Mutating a minibinder against a Pseudomonas DUF2945 protein

The target is a DUF2945 domain-containing protein from an unclassified Pseudomonas.

Target sequence: MAHAFKVGDHVRWNSDVGHVVGVVTKVHIKDTEFMGRHRPASKDAPQYEVKSDKTGHLALHKEEALEKVRA

Starting binder sequence: SVPVYKVKDFDELVEVFGAAYDEDFIVIIRKSVLEEIVKKYPKHRVFRAIRELINSGSGDSVIVRLQGRTKRVSLSEKNGNYVVRFELLD

Backbone model:
């Protein structure tokens, strides 16, 4: 099954005060612990681990929060 | 426990707001840096709320919308930093 995003994709997401651009580093298809919190994930509703271009910080985002950059 | 983000500038703050929208979180940031940010970007409601908290100098809180969620924001000081707490209400 093809997911909307894959490792290596360049993506952006909104923070109300600006957009953040980064790269997908991992696709979680099972529940995972991320930064001390339980994060639900499944094959039908994966969580994308992304790394910020500017800061190198990691975050998890659902598919609907991400937009692919330069298709 | 509540995640704590030590941020050094506006770019890192922007990222925390995007990453932590659906949770409680704490931002630790140098006083002068946050003061500059809220003066430079007054159009954002979250920054106007933080500026109000800085000016009040008390344990007050302000309720804001951030990334489609309702947050209670409060501010305290420690060791030359502001400690800004964002409590998810919905």

Every structure and every effect on binding described here comes from computation, with no experiment behind it.

Round 1. Following substitution of phenylalanine in place of the binder's Gly18, the design is predicted to bind more weakly. The mutation adds a bulky ring to helix 1, but neither version docks in a reliable position, so no contacts explain the drop. The starting sequence remains the working design.

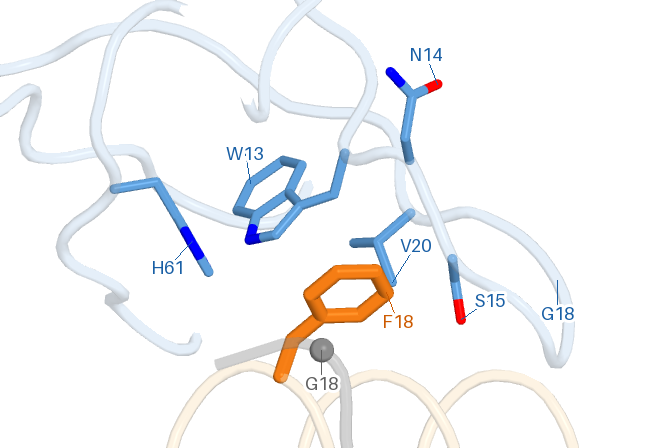
Phenylalanine in place of Gly18 near target Trp13, Asn14, Ser15 and His61, with the old side chain gray, the new one orange and target residues blue. Here and below, any dashes link polar atoms that lie close in one sampled model; the text counts only contacts that most of the models share.

Round 2. The sequence containing asparagine in place of the binder's Ala19 is predicted to bind far more tightly. A defined complex now appears, in which this loop residue hydrogen-bonds to the target's Trp13 and His61 and rests against its Ala59. An amide can both donate and accept hydrogen bonds, which alanine's methyl cannot, and this may help settle the binder. Asn19 enters the working design.

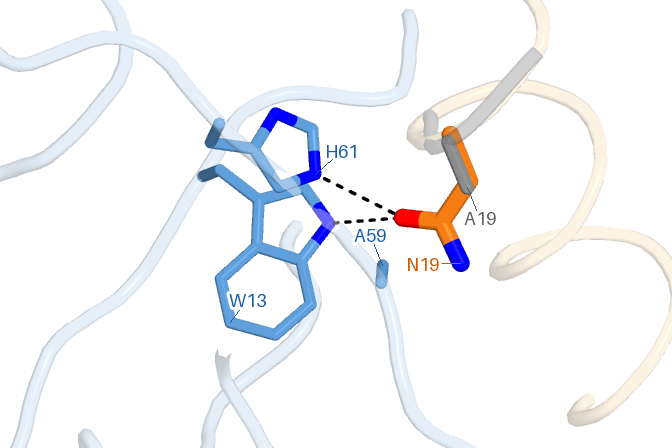
Asparagine in place of Ala19, with target Trp13, Ala59 and His61.

Round 3. On the matter of serine in place of the binder's Phe17, predicted binding suffers greatly. In the working design, this helix 1 ring lies against the target's Val17; with serine, the docking becomes uncertain. A small polar side chain is probably poor cover for a hydrophobic valine. Phe17 stays.

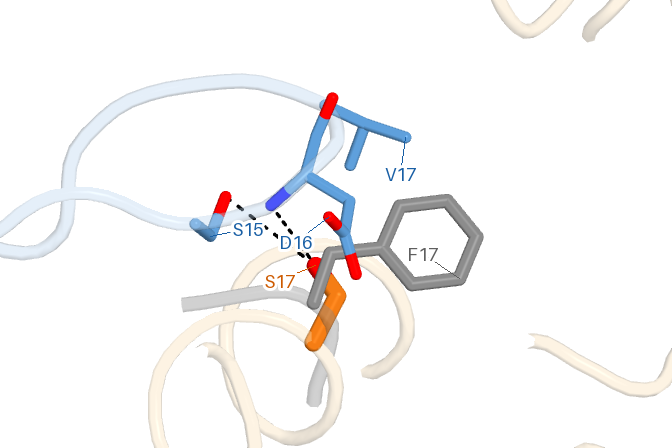
Serine in place of Phe17, with target Ser15, Asp16 and Val17.

Round 4. Given serine in place of the binder's Glu15, the model expects greatly diminished binding. The glutamate extends from helix 1, packing against the target's Val20 and Thr55 and hydrogen-bonding to Ser52 and Thr55. The mutant has no dependable pose, perhaps because serine has neither the reach nor the charge to engage those hydroxyls. Glu15 stays.

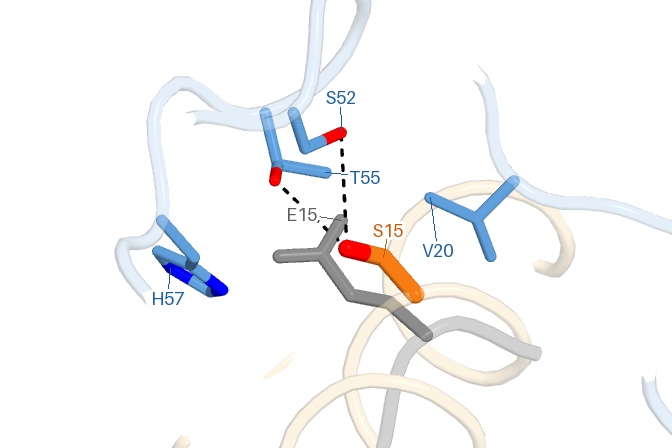
Serine in place of Glu15, with target Val20, Ser52, Thr55 and His57.

Round 5. With glutamine in place of the binder's Glu15, predicted binding is far weaker. The pose again dissolves, although glutamine has nearly the same shape as glutamate. Length alone therefore seems insufficient: the hydroxyls of the target's Ser52 and Thr55 appear to favor a charged carboxylate, a stronger acceptor than an amide. The mutation is dropped.

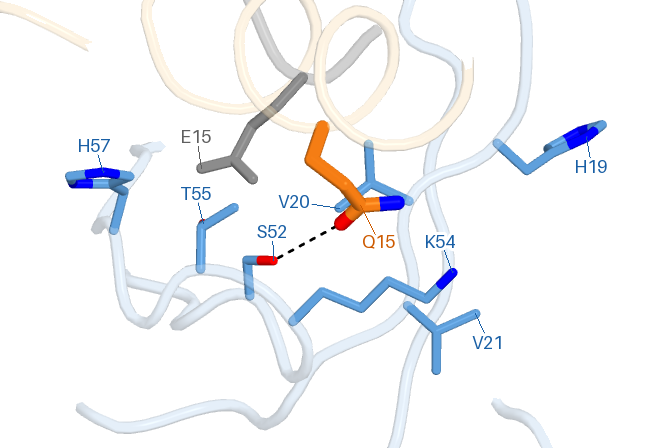
Glutamine in place of Glu15, with target residues including Val20, Ser52 and Thr55.

Round 6. The binder containing leucine in place of Asp11, lysine in place of Glu23 and glutamate in place of Leu66 is predicted to bind far more loosely. Beforehand, Asp11 in helix 1 and Glu23 in a loop form salt bridges with the target's Lys54 and Arg37 respectively, while Leu66 in strand 3 grazes its Ser15 and Asp16. The mutant cannot be placed with confidence. Removing an ion pair and setting like charges near Arg37 and Asp16 could each contribute, and none of the mutations is kept.

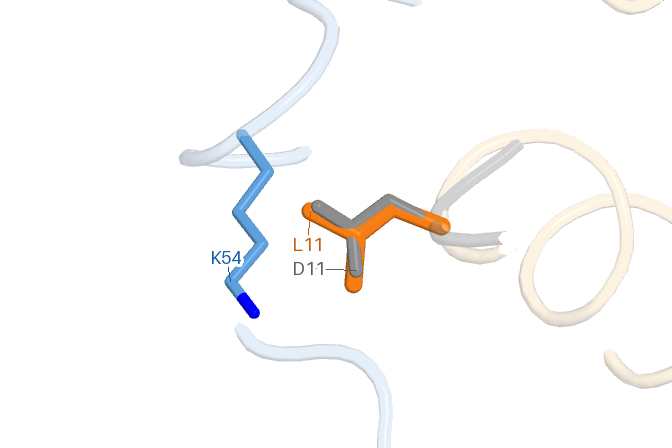
Leucine in place of Asp11, overlaid on the earlier design's pose, with target Lys54.

Round 7. As for histidine in place of the binder's Leu66, modelled binding suffers badly. No reliable complex remains, a loss that leucine's faint contact with the target's Ser15 and Asp16 hardly explains. The leucine may also support the binder's own fold, and it is retained.

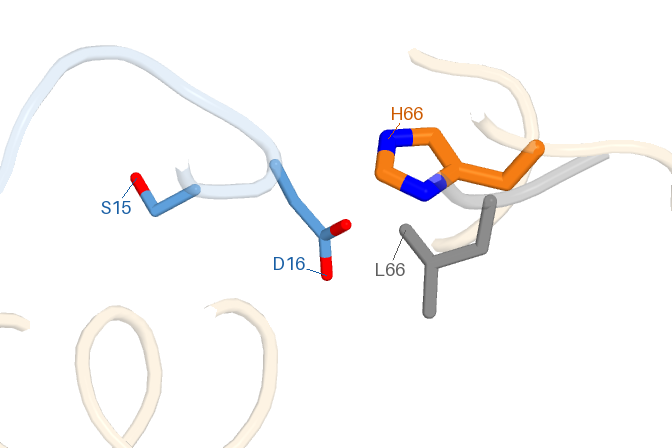
Histidine in place of Leu66, with target Ser15 and Asp16.

Round 8. Given leucine in place of Pro3, lysine in place of Val14 and aspartate in place of Ala20 on the binder, the model expects improved binding. Leu3, in the opening loop, packs against the target's Arg37, where proline had no stable contact. In helix 1, Lys14 preserves valine's backbone hydrogen bond to target Ser15 and its packing on Val17 and Gly18. The longer side chain also reaches target His19 and Val20, and hydrogen-bonds to the His19 backbone. Loop residue Asp20 only brushes target Arg39 and Lys62, whereas alanine had no regular partner.

Elsewhere, the backbone of binder Ser1 hydrogen-bonds to target Arg37, and binder Phe10 and Glu12 gain packing on target Val17 and Thr55 respectively. Binder Asn19 loses its hydrogen bonds and packing, so these are evidently dispensable in this sequence. The gain cannot be assigned to any one mutation, and all three join the working design.

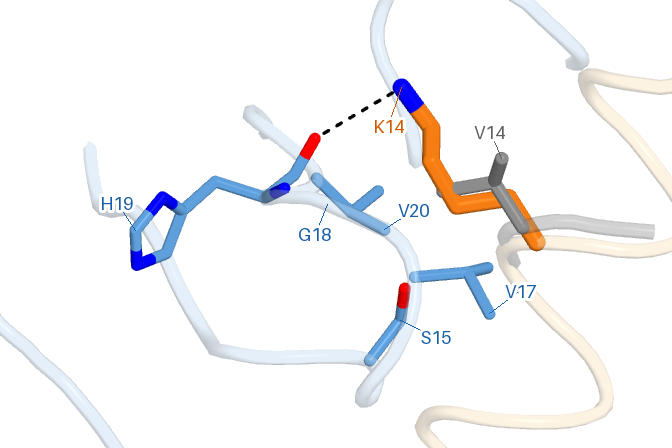
Lysine in place of Val14, with target Ser15, Val17, Gly18, His19 and Val20.

Round 9. Following substitution of aspartate in place of Glu15, proline in place of Phe17 and glutamine in place of Asn19, the binder is predicted to bind more weakly. The shorter Asp15 engages the target's Thr55 and His57 but no longer reaches Val20 or Ser52. Pro17 gives up the packing on target Val17 and merely skims Ser15 and His61. Gln19 hydrogen-bonds to target Asn14, whereas Asn19 had only faint contacts.

Binder Asp20 gains hydrogen bonds to target His61 and the Lys62 backbone, while binder Ser1 loses its bond to target Arg37 and binder Glu12 its hold on Thr55 and its bond to His57. The new contacts apparently do not repay those lost, and the set is discarded.

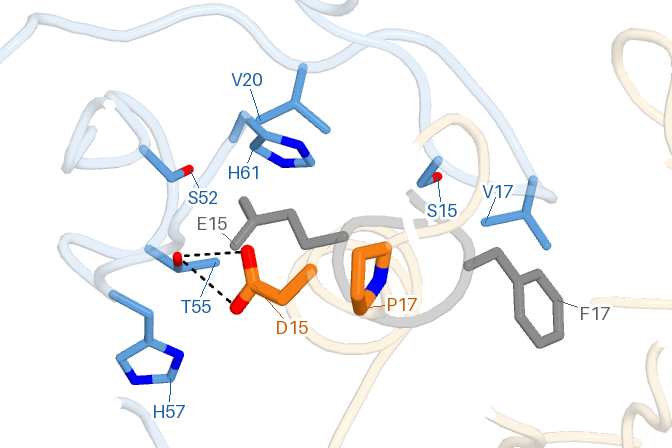
Aspartate in place of Glu15 and proline in place of Phe17, with target Val17, Val20, Ser52, Thr55 and His57.

Round 10. The binder containing leucine in place of Glu12, threonine in place of Glu15 and isoleucine in place of Val46 is predicted to bind much more loosely. In the working design, Glu12 in helix 1 packs on the target's Thr55 and His57 and hydrogen-bonds to His57, beside the network formed by Glu15. Val46 in helix 3 makes only glancing contact with target Val17. The mutant has no settled pose, plausibly because both carboxylates are gone, though the effects cannot be separated. Nothing is carried forward.

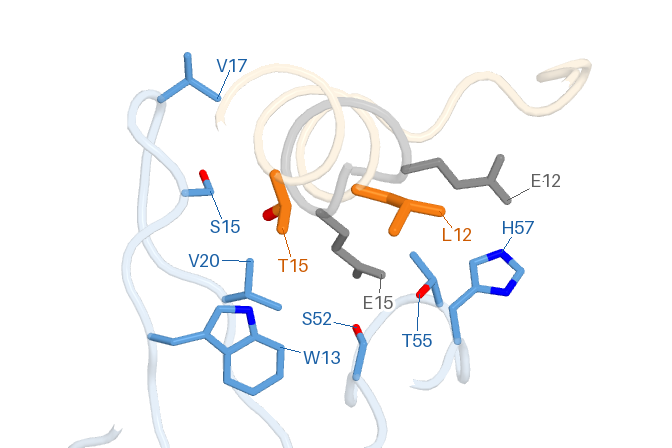
Threonine in place of Glu15 and leucine in place of Glu12, overlaid on the earlier design's pose, with target Val20, Ser52, Thr55 and His57.

Round 11. On the matter of isoleucine in place of the binder's Glu12, predicted binding suffers severely. This mutation alone leaves the docking uncertain. Isoleucine cannot hydrogen-bond to the target's His57 through its side chain, and its branched shape is less suited to a helix; either could matter. Glu12 stays.

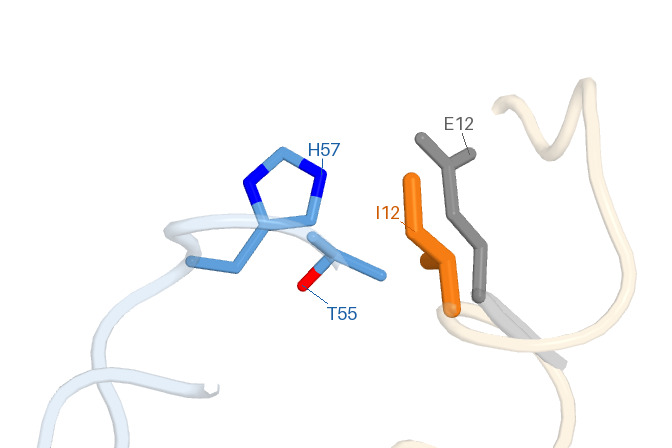
Isoleucine in place of Glu12, overlaid on the earlier design's pose, with target Thr55 and His57.

Round 12. Given glutamate in place of the binder's Lys14, the model expects sharply diminished binding. The lysine runs along the target from Val17 to Val20 and bonds to the His19 backbone, whereas the mutant finds no reliable pose. Valine supported a complex earlier, so a positive charge is not required. More likely, a carboxylate is unwelcome beside hydrophobic groups and a backbone carbonyl. Lys14 stays.

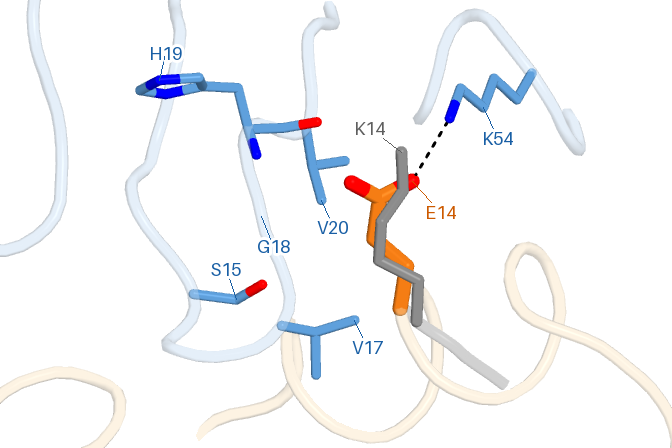
Glutamate in place of Lys14, with target Ser15, Val17, Gly18, His19 and Val20.

Round 13. After substitution of threonine in place of Phe10, lysine in place of Glu23 and alanine in place of Leu66, the binder is predicted to bind far more weakly. Phe10 in helix 1 had packed on the target's Val17, Glu23 had paired with Arg37, and Leu66 had rested on Asp16. The mutant's placement is unresolved. Smaller side chains and charge repulsion are both possible causes, and the set is dropped.

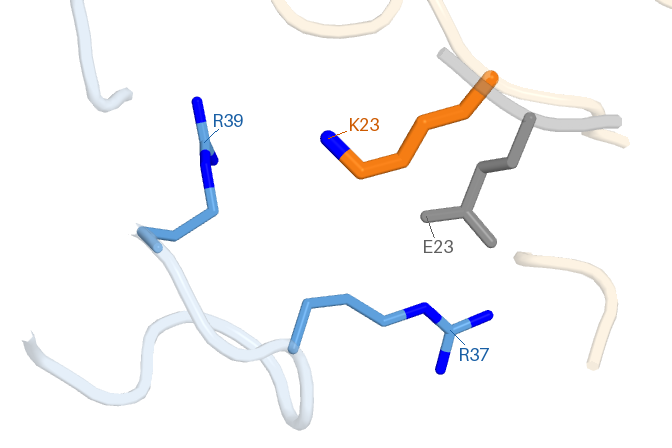
Lysine in place of Glu23, overlaid on the earlier design's pose, with target Arg37 and Arg39.

Round 14. The sequence containing leucine in place of the binder's Phe47 is predicted to bind far more loosely. Both side chains pack on the target's Val17 from helix 3, and the only loss is binder Gln67's packing on target Asp16. The ring may fill the space better in this design, but the contacts do not account for so large a drop. Phe47 stays.

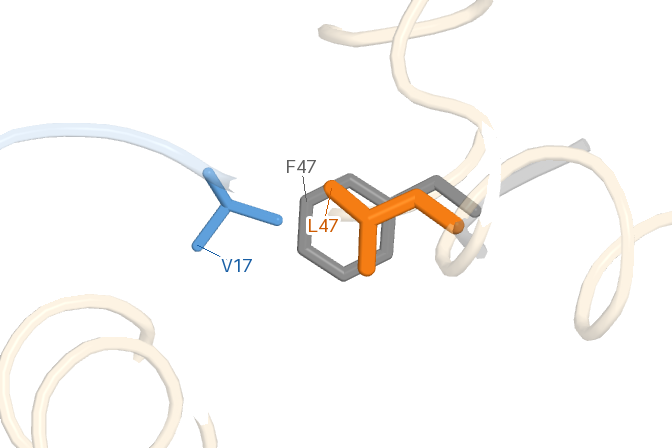
Leucine in place of Phe47, with target Val17.

Round 15. With proline in place of Leu3, leucine in place of Phe47 and tyrosine in place of Glu52 on the binder, modelled binding suffers greatly. Positions 3 and 47 still pack on the target's Arg37 and Val17 respectively, and position 52 in helix 3 has no lasting target contact either way. Binder Lys14, however, loses its contacts with target Gly18 and His19. Leu47 was costly by itself, so the other mutations cannot be judged. None is kept.

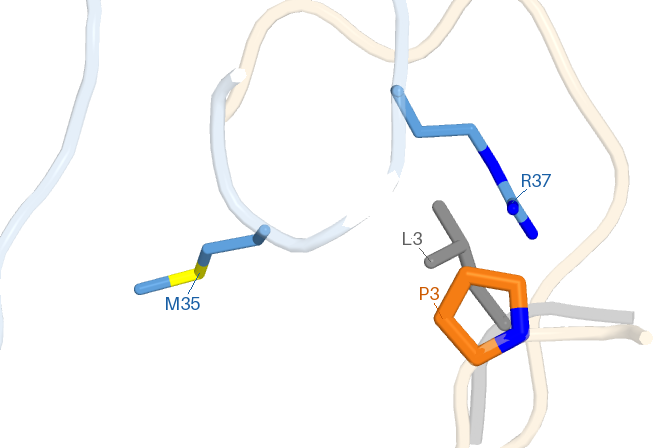
Proline in place of Leu3, with target Met35 and Arg37.

Round 16. Given lysine in place of Phe10, arginine in place of Gly18 and tryptophan in place of Glu23 on the binder, the model expects greatly diminished binding. No trustworthy pose survives. The mutations remove a ring from the target's Val17 and the acidic partner of its Arg37. Glycine also lay just within reach of target Trp13, Asn14, Ser15 and His61, where arginine may be crowded. The working design is unchanged.

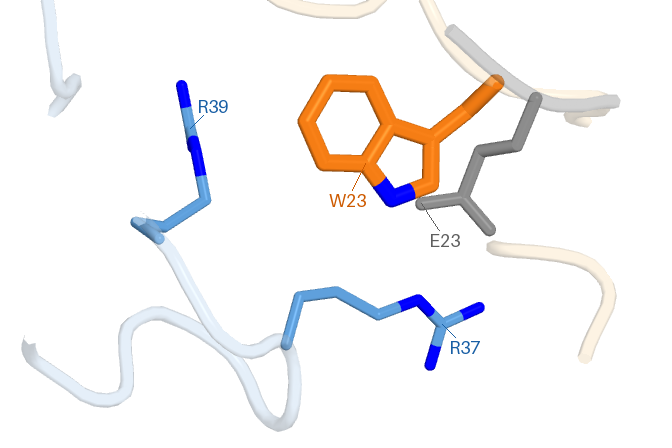
Tryptophan in place of Glu23, overlaid on the earlier design's pose, with target Arg37 and Arg39.

Round 17. Following substitution of serine in place of the binder's Phe47, predicted binding is far weaker. Serine loses the packing on the target's Val17. Binder His44 and Gln67 gain hydrogen bonds to the backbone of target Asp16 and Asn14 respectively, and binder Arg45 forms a salt bridge with Asp16. These polar additions seem unable to replace hydrophobic cover for the valine, and Phe47 stays.

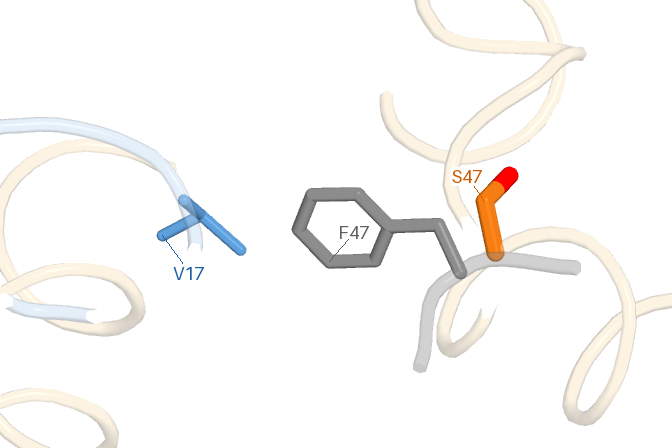
Serine in place of Phe47, with target Val17.

Round 18. The sequence containing tyrosine in place of the binder's His44 is predicted to bind more tightly. This loop position packs on the target's Val17 with either ring. Binder Phe17 gains a backbone-to-backbone hydrogen bond with target Asp16, while binder Lys14 stops packing on target His19. The larger ring may enclose the valine more fully and seat the target's loop more snugly. Tyr44 enters the working design.

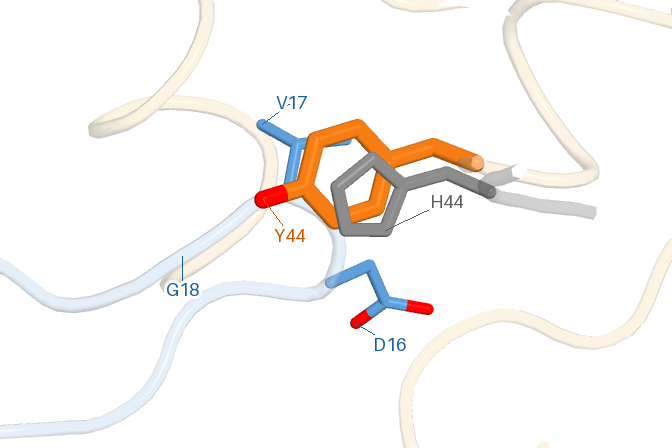
Tyrosine in place of His44, with target Asp16, Val17 and Gly18.

Round 19. On the matter of serine in place of Pro42, leucine in place of Phe47 and tryptophan in place of Lys71 on the binder, predicted binding is essentially unaffected. Loop position 42 and strand 4 position 71 have no persistent target contact before or after. Leu47 still packs on the target's Val17, and binder Asp11 loses its packing on target Lys54. Tyr44 may cushion the previously costly leucine, but the accompanying mutations could also be responsible. The set is not adopted.

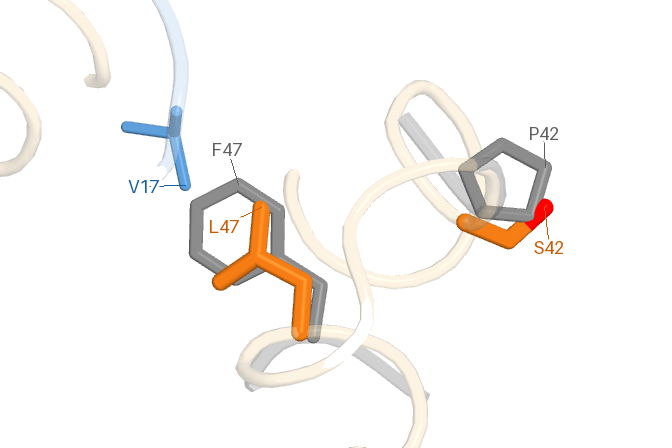
Leucine in place of Phe47 and serine in place of Pro42, with target Val17.

The best design is that of round 18, carrying Leu3, Lys14, Asn19, Asp20 and Tyr44. It has a confidently modelled interface and is predicted to bind far better than the start.

Final binder sequence: SVLVYKVKDFDELKEVFGNDYDEDFIVIIRKSVLEEIVKKYPKYRVFRAIRELINSGSGDSVIVRLQGRTKRVSLSEKNGNYVVRFELLD

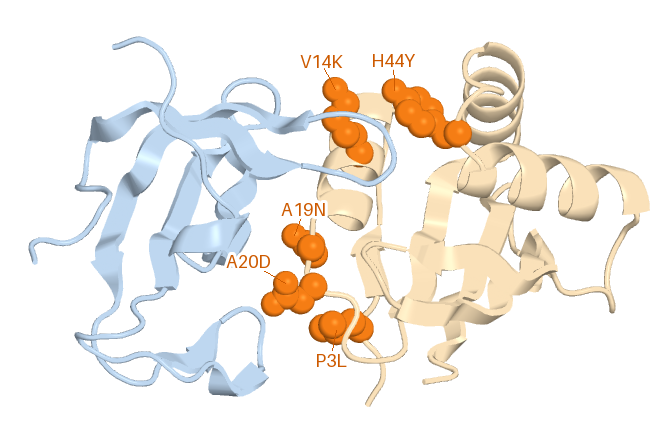
The final complex, with the target pale blue, the binder pale orange and side chains that differ from the start as orange spheres.

The predictions favor a binder that surrounds the target's Val17 with large, mostly aromatic side chains, here Phe10, Phe17, Tyr44 and Phe47. Serine at binder position 17 or 47 is strongly disfavored, and leucine at 47 is tolerated in only one combination. Along helix 1, they favor glutamate at 15 for target Ser52 and Thr55, glutamate at 12 for target His57, and lysine over glutamate at 14, beside the target's His19 backbone. Even glutamine is a poor substitute for Glu15.

Around the edges, the predictions favor keeping Leu66 by target Asp16, and Asn19, which first brought a defined pose although its early contacts did not last. Leu3 and Glu23 against target Arg37, and Asp11 by target Lys54, are supported only by combined mutations, and the case for a small residue at binder position 18 is also tentative. Above all, the predictions argue against giving up the helix 1 glutamates or trading hydrophobic cover of target Val17 for polar contacts.